Biochemist: Which surface of the target, a GTP-binding protein from Candidatus Thorarchaeota, does this nanobody cover? Numbering is sequential along each chain.

Target: MKHISLALIGDQKVGKTTIVNLLHKEFENQGTTYQLSTGDILYTIWELQTSSFEPARIEIFSKSFLEASQPYYRFVIIVSDSSRDDVDKIKISMKFLRQIFPNTRFAIIANKQDFENSFSSKQIEQMIKLPTLGLSAVDTTHRERLLNFIAYLIESDTGL

Starting binder: QVQLVESGGGLVQPGGSLRLSCAASGFTIENRFLSWVRQAPGEGFEWVSSINFNEITQDGDSAKGRFTTSRDDAKNTLYLQMSNLQPEDTGVYYCATVHVTPSGHIKISWGQGTQVTVSS

In silico complex, binder last:
């Protein structure tokens, strides 16, 4: 059984909890983490409950996440509301995030894609150079898109 | 059920061109990562190219400058435009996608392949 660890980070209003809820069909809440067993995969999702990229809190979060997970089977998923301000904040923060999460792969969920003046998922991927999925977390039909994106992240280093 | 069907292969002279198609059925390719992979006679599989759901492509060394990967989500079809074909491009070309099955398993689905033969 593969054990995949996902750390969801981002500002408080970007929809992190809604993304957890999109996946939660079979989740068991275990304090600050959520577990989903599906097929041969156990997902453990760590949600940073407080807002922002506050260094002290995210450093404590990252220590626990890294101790509980394995390289190549863990990802930091940055959730964005796709606004210009939020995307700029992510871009500025990437050096710090890479220092805090060593040996960890990153991806972006571009939520709220229908907002005026928001960046598209393609624009965000081009600007930040991370795999980026566009979705609306309140649309339950997007659950399959999210699961397939995670599968892609897991398999992306195999040449497929 | 996820199905992929390649077509457009054939016999071509060196320097020639072919356009391969991969028609998907049982799912939509929207928001999918898709790849072209080939196998020469007696060889292992070689990654040719990939295209993600934002239409950003990555090409293998053998494909750079000669092959163009594209997708048409409305037609549910992946394409590989090959130009300046050489005998070393001979092989069976497959399209592939990674997905999660209804039972929750990660699966890589492959087509049956289409034969490309480059000879004078």
């Amino acid at each position: 059984m593969k054990h995949i660890s996902l750390a969801l980070i981002g500002d408080q209003k970007v929809g992190k909890t809604t993304i957890v809820n999109l996946l939660h069909k079979e989740f068991e809440n275990q304090g600050t983490t959520y577990q989903l067993s599906t097929g041969d995969i156990l997902y453990t999702i760590w949600e940073l409950q407080t807002s922002s990229f506050e260094p002290a809190r995210i450093e404590i979060f990252s220590k626990s996440f890294l101790e509980a997970s394995q390289p190549y089977y863990r990802f930091v998923i940055i959730v964005s509301d796709s606004s210009r301000d939020d995307v700029d904040k992510i871009k500025i923060s990437m050096k710090f995030l890479r220092q805090i999460f060593p040996n960890t792969r990153f991806a972006i969920i571009a939520n709220k894609q229908d907002f005026e003046n928001s960046f598209s998922s393609k624009q965000i991927e081009q600007m930040i150079k991370l795999p980026t999925l566009g979705l609306s977390a309140v649309d339950t039909t997007h659950r399959e898109r999210l699961l397939n994106f995670i599968a892609y992240l897991i398999e992306s280093d195999t040449g497929l | 059920q996820v199905q992929l069907v390649e077509s457009g292969g054939g016999l071509v002279q060196p320097g020639g061109s072919l356009r391969l198609s991969c028609a998907a059925s049982g799912f939509t390719i929207e928001n999918r990562f898709l790849s072209w992979v080939r196998q020469a006679p007696g060889e292992g599989f070689e990654w040719v190219s990939s295209i993600n759901f934002n239409e950003i492509t990555q090409d293998g060394d053998s494909a750079k400058g000669r092959f163009t990967t594209s997708r048409d989500d409305a037609k549910n079809t992946l394409y590989l435009q090959m130009s300046n074909l050489q005998p070393e491009d001979t092989g069976v070309y497959y399209c592939a996608t990674v997905h999660v099955t209804p039972s929750g398993h990660i699966k890589i689905s492959w087509g049956q392949g289409t034969q490309v033969t480059v000879s004078s």

Structural biologist: It lies across the target helix spanning R143 to E155, with CDR2 reaching target K122 and E125. All structures and outcomes here are computed predictions, not measurements.

Biochemist: The first trial is G104W in CDR3, where glycine grazes target T38 and G39. Is that beneficial?

Structural biologist: Yes, it is predicted to be, and becomes the reference we build on. The pose shifts, and tryptophan nestles among target L23, F27, L36, Y43, L147 and I150, hydrogen-bonding to E26 and the L23 backbone. Filling this hydrophobic pocket probably explains the gain.

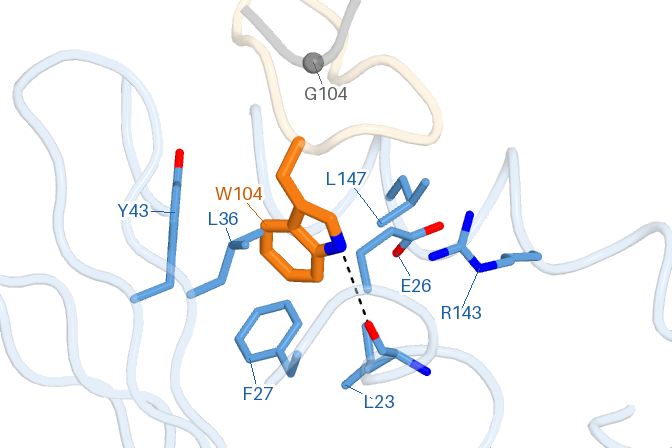
G104W near target L23, F27 and Y43, with the old residue gray, the new orange and the target blue. These views use one predicted model apiece and draw its polar contacts as dashes; the text goes by what most predictions agree on, which may be fewer bonds.

Biochemist: Binder F33 contacts target Y152 and S156, binder N54 hydrogen-bonds to target S121, E125 and T132, and the tryptophan occupies its pocket. Does binding survive F33M+N54T+W104I intact?

Structural biologist: No, it is predicted to weaken greatly. No reliable pose emerges, so new contacts are unknown. Disturbing several anchors together may be too much.

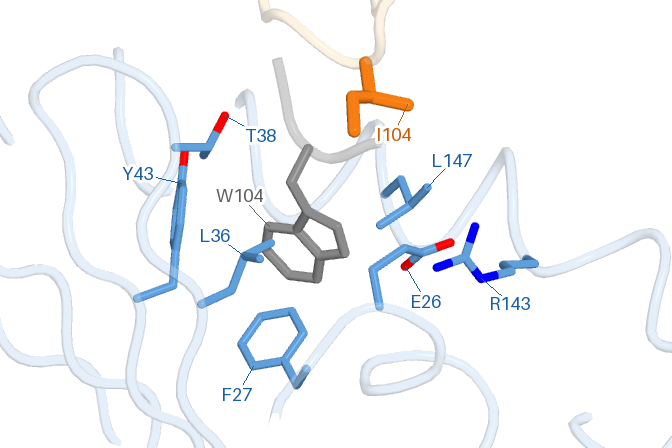
W104I, overlaid on the reference pose, near target F27, L36 and Y43.

Biochemist: How would you describe the impact of F33L+F53H+I56L? Both phenylalanines touch target Y152, the second also F149, while the isoleucine meets target E125.

Structural biologist: Strongly negative, by prediction. The leucines retain contact with target Y152 and E125, while histidine keeps F149 and hydrogen-bonds to the target T132 backbone. Less aromatic coverage of target Y152 may be the cost, though no substitution is isolated.

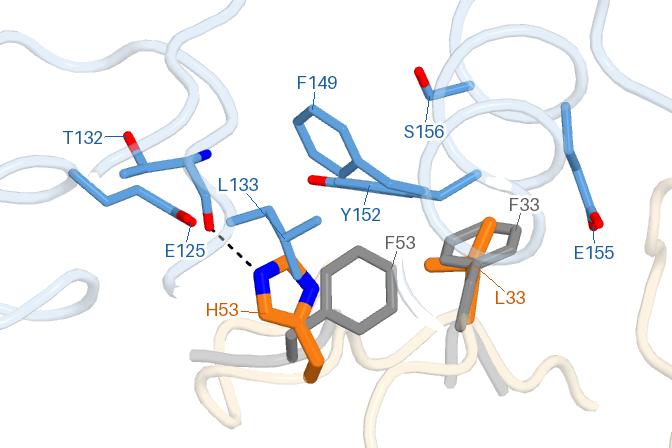
F53H and F33L near target T132, F149 and Y152.

Biochemist: Binder P102 skims target E26, R143 and L147, and binder I108 has no steady partner. After P102G+I108R, does the binder attach better?

Structural biologist: Yes, modelled attachment improves, and this becomes the reference. Arginine forms a salt bridge with target E155, while glycine only brushes E26. Backbone hydrogen bonds also appear from binder V100 and S103 to target N148 and T38. Charge pairing, a more flexible loop, or both could contribute.

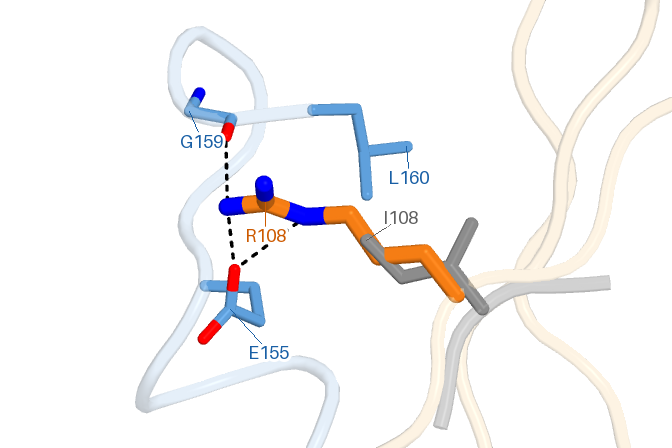
I108R near target E155, G159 and L160.

Biochemist: Binder H105 hydrogen-bonds to target T38. Can H105N be regarded as beneficial?

Structural biologist: No, it is predicted to be inconsequential and is not kept. Asparagine finds no lasting contact, suggesting that the hydrogen bond contributes little.

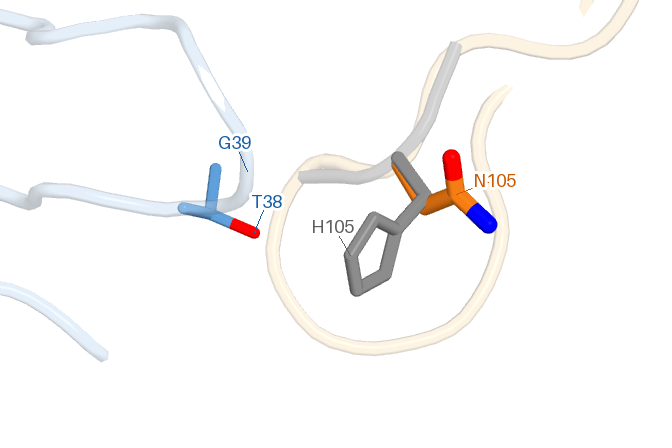
H105N near target T38 and G39.

Biochemist: Binder I56 rests against target E125. Does binding survive I56T?

Structural biologist: Yes, predicted binding is about unchanged, so the reference stays. Threonine hydrogen-bonds to that same glutamate, apparently an even trade for the packing.

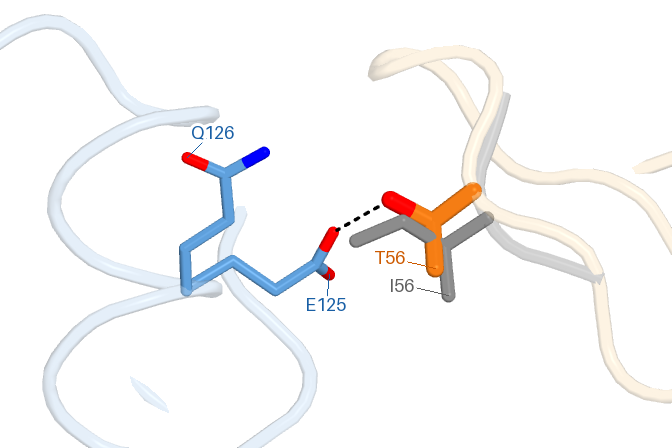
I56T near target E125 and Q126.

Biochemist: Binder I106 lies against target A151, I154 and E155. What is the impact of I106P?

Structural biologist: Negative, in the prediction. Proline hardly reaches the helix, and binder W104 loses its hydrogen bond to target L23 and its contact with I45. Proline restricts the backbone, which may unsettle the nearby tryptophan.

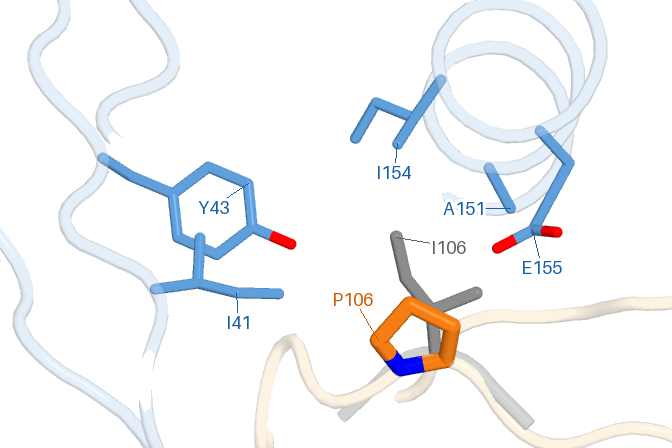
I106P near target A151, I154 and E155.

Biochemist: Binder S103 contacts target E26 and T38, with binder W104 in the pocket and I106 on the helix. Is attachment better after S103G+W104L+I106P?

Structural biologist: No, it is expected to be weaker. Glycine loses the bond to target T38, though proline now meets A151 and E155. Leucine stays in the pocket but gives up target L6, L23, E26 and I45. Incomplete filling is plausible, but the proline alone is already unfavorable.

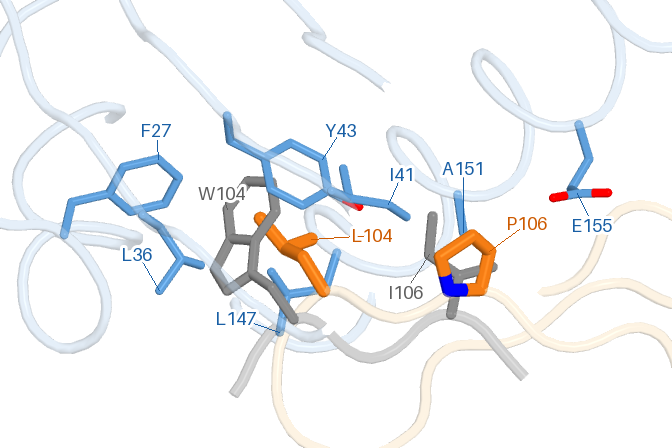
W104L and I106P near target F27, Y43, L147 and A151.

Biochemist: Binder F53 touches target L133 and F149, and binder R108 pairs with target E155. Does F53Y+R108D benefit engagement?

Structural biologist: No, it is predicted to be highly detrimental. Tyrosine keeps the same partners, whereas aspartate puts a negative charge beside target E155. Repulsion replacing attraction is the likelier cause, although a cost from the added hydroxyl cannot be excluded.

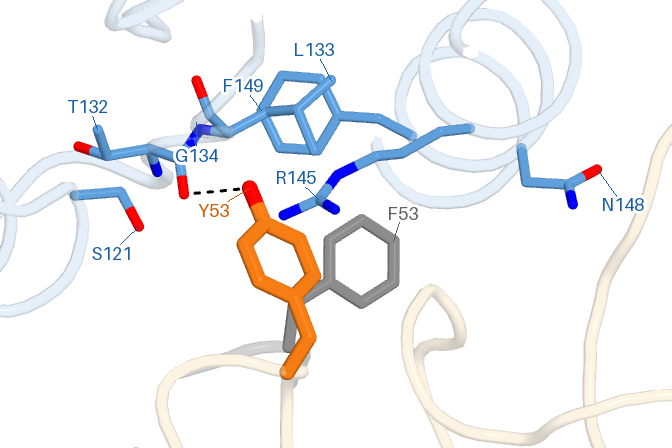
F53Y near target T132, L133 and F149.

Biochemist: Does binding hold through R32V+V100L+H105N? The arginine grazes target E144 and N148, the old valine contacts L147 and N148, and the histidine bonds to T38.

Structural biologist: Yes, and it is predicted to improve, so all three enter the reference. Binder V32 settles against target N148, binder L100 additionally reaches target I150, and asparagine bonds to target T38. Since H105N alone is neutral, better nonpolar packing from the other substitutions seems responsible.

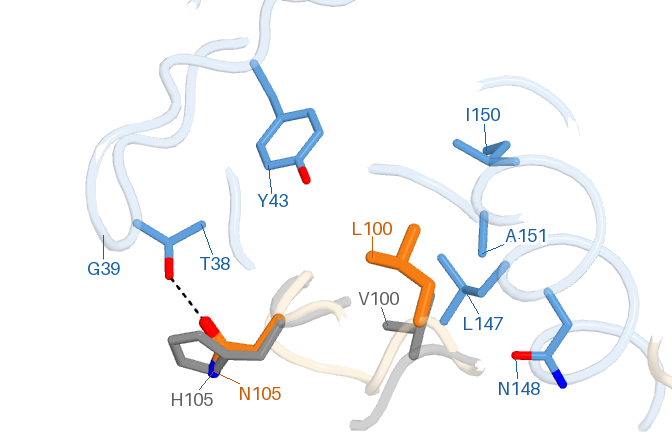
V100L and H105N near target T38, L147 and I150.

Biochemist: Binder Q58 brushes target T158, and binder L100 sits against target L147 and I150. How would you describe Q58L+L100M?

Structural biologist: Its computed effect is negligible, and the reference stands. Leucine rests on target T158 and methionine adds A151, but binder V32 loses target N148. The gains and losses may cancel.

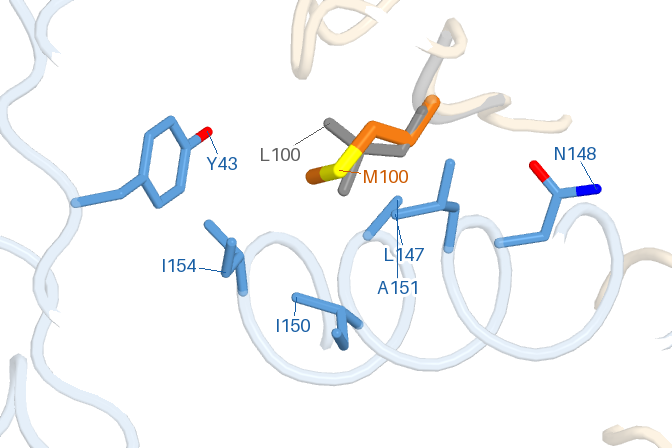
L100M near target L147, I150 and A151.

Biochemist: Binder V98 contacts target A151 and E155. Does the binder attach better after V98N?

Structural biologist: No, far less well in the prediction. Asparagine loses target A151 and scarcely reaches E155, while binder N52 loses its packing against target Y152. A polar amide probably pays to shed water here without gaining a hydrogen bond.

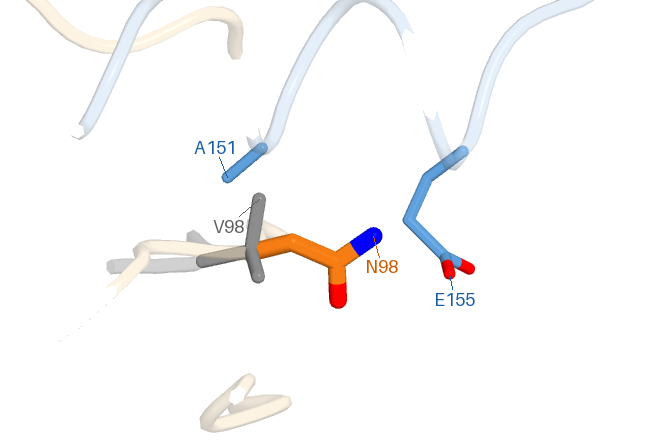
V98N near target A151 and E155.

Biochemist: Is F53W+L100V+N105L beneficial? The phenylalanine touches target L133, F149 and Y152, the old leucine covers L147 and I150, and the asparagine bonds to T38.

Structural biologist: No, it is modelled as detrimental. Tryptophan adds a hydrogen bond to the target T132 backbone, but valine loses I150 and the new leucine loses the T38 bond. CDR1 also sheds contacts with target R145 and N148. These losses may outweigh the gain, with no single substitution clearly responsible.

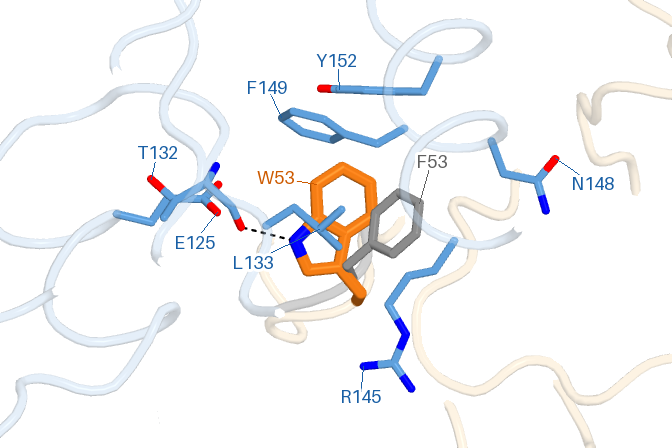
F53W near target T132, L133, F149 and Y152.

Biochemist: Binder I106 now only skims target I41, Y43, I154 and E155. Does binding survive I106M intact?

Structural biologist: Yes, it is predicted to stay about level, and the reference is unchanged. Methionine lies against target A151 and I154, suggesting that this site accepts another nonpolar chain without rewarding closer contact.

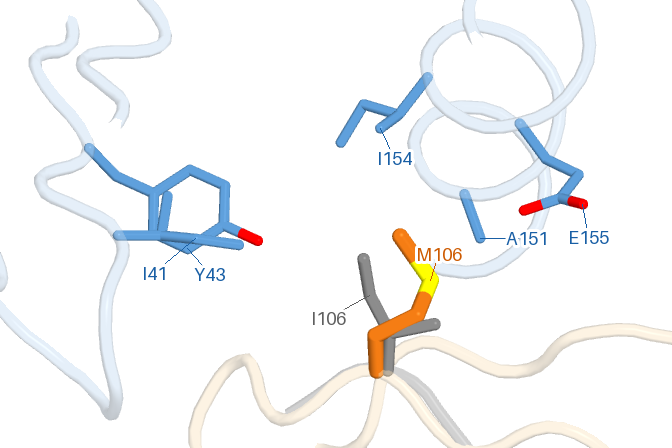
I106M near target A151, I154 and E155.

Biochemist: Binder T101 lightly touches target L147. What impact does T101I have?

Structural biologist: A negative one, by prediction. Isoleucine finds no steady partner. Although other contacts appear, binder G102 and W104 lose hydrogen bonds to target R143 and L23, respectively. Direct contacts don't explain the result, but an altered loop shape might.

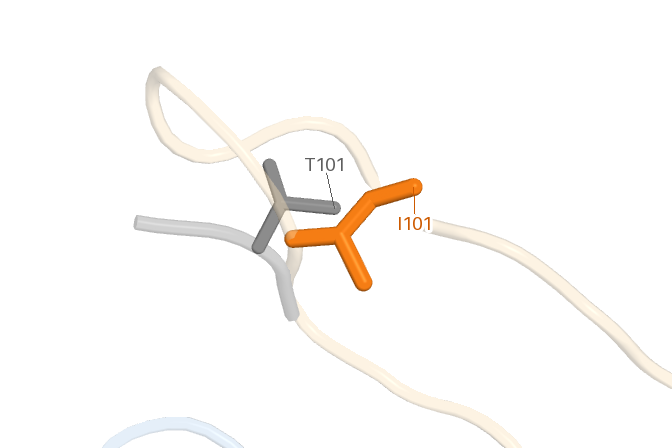
T101I, with no target residue close enough to be drawn.

Biochemist: Which design is best overall?

Structural biologist: The one carrying R32V+V100L+P102G+G104W+H105N+I108R, predicted to bind far better than the start, with a confidently modelled interface.

Final binder: QVQLVESGGGLVQPGGSLRLSCAASGFTIENVFLSWVRQAPGEGFEWVSSINFNEITQDGDSAKGRFTTSRDDAKNTLYLQMSNLQPEDTGVYYCATVHLTGSWNIKRSWGQGTQVTVSS

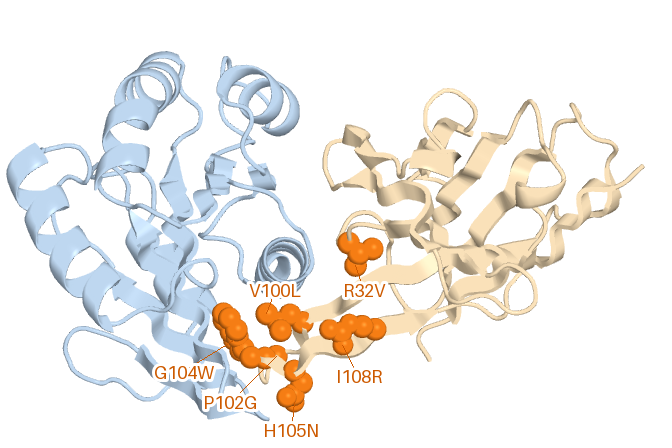
The final complex, with the target pale blue, the binder pale orange and side chains differing from the start as orange spheres.

Biochemist: What does this target want from a binder?

Structural biologist: The predictions favor tryptophan at binder position 104, filling the hydrophobic pocket, and nonpolar side chains along the target helix: valine at binder 98 and leucine or methionine at 100. Combined substitutions also point to arginine at binder 108 opposite target E155, phenylalanines at binder 33 and 53 around target Y152, and keeping the hydrogen bonds of binder N54.

Binder positions 56 and 105 tolerate some variation. The predictions disfavor asparagine at binder 98, isoleucine at 101, proline at 106 and, most likely, a negative charge facing target E155.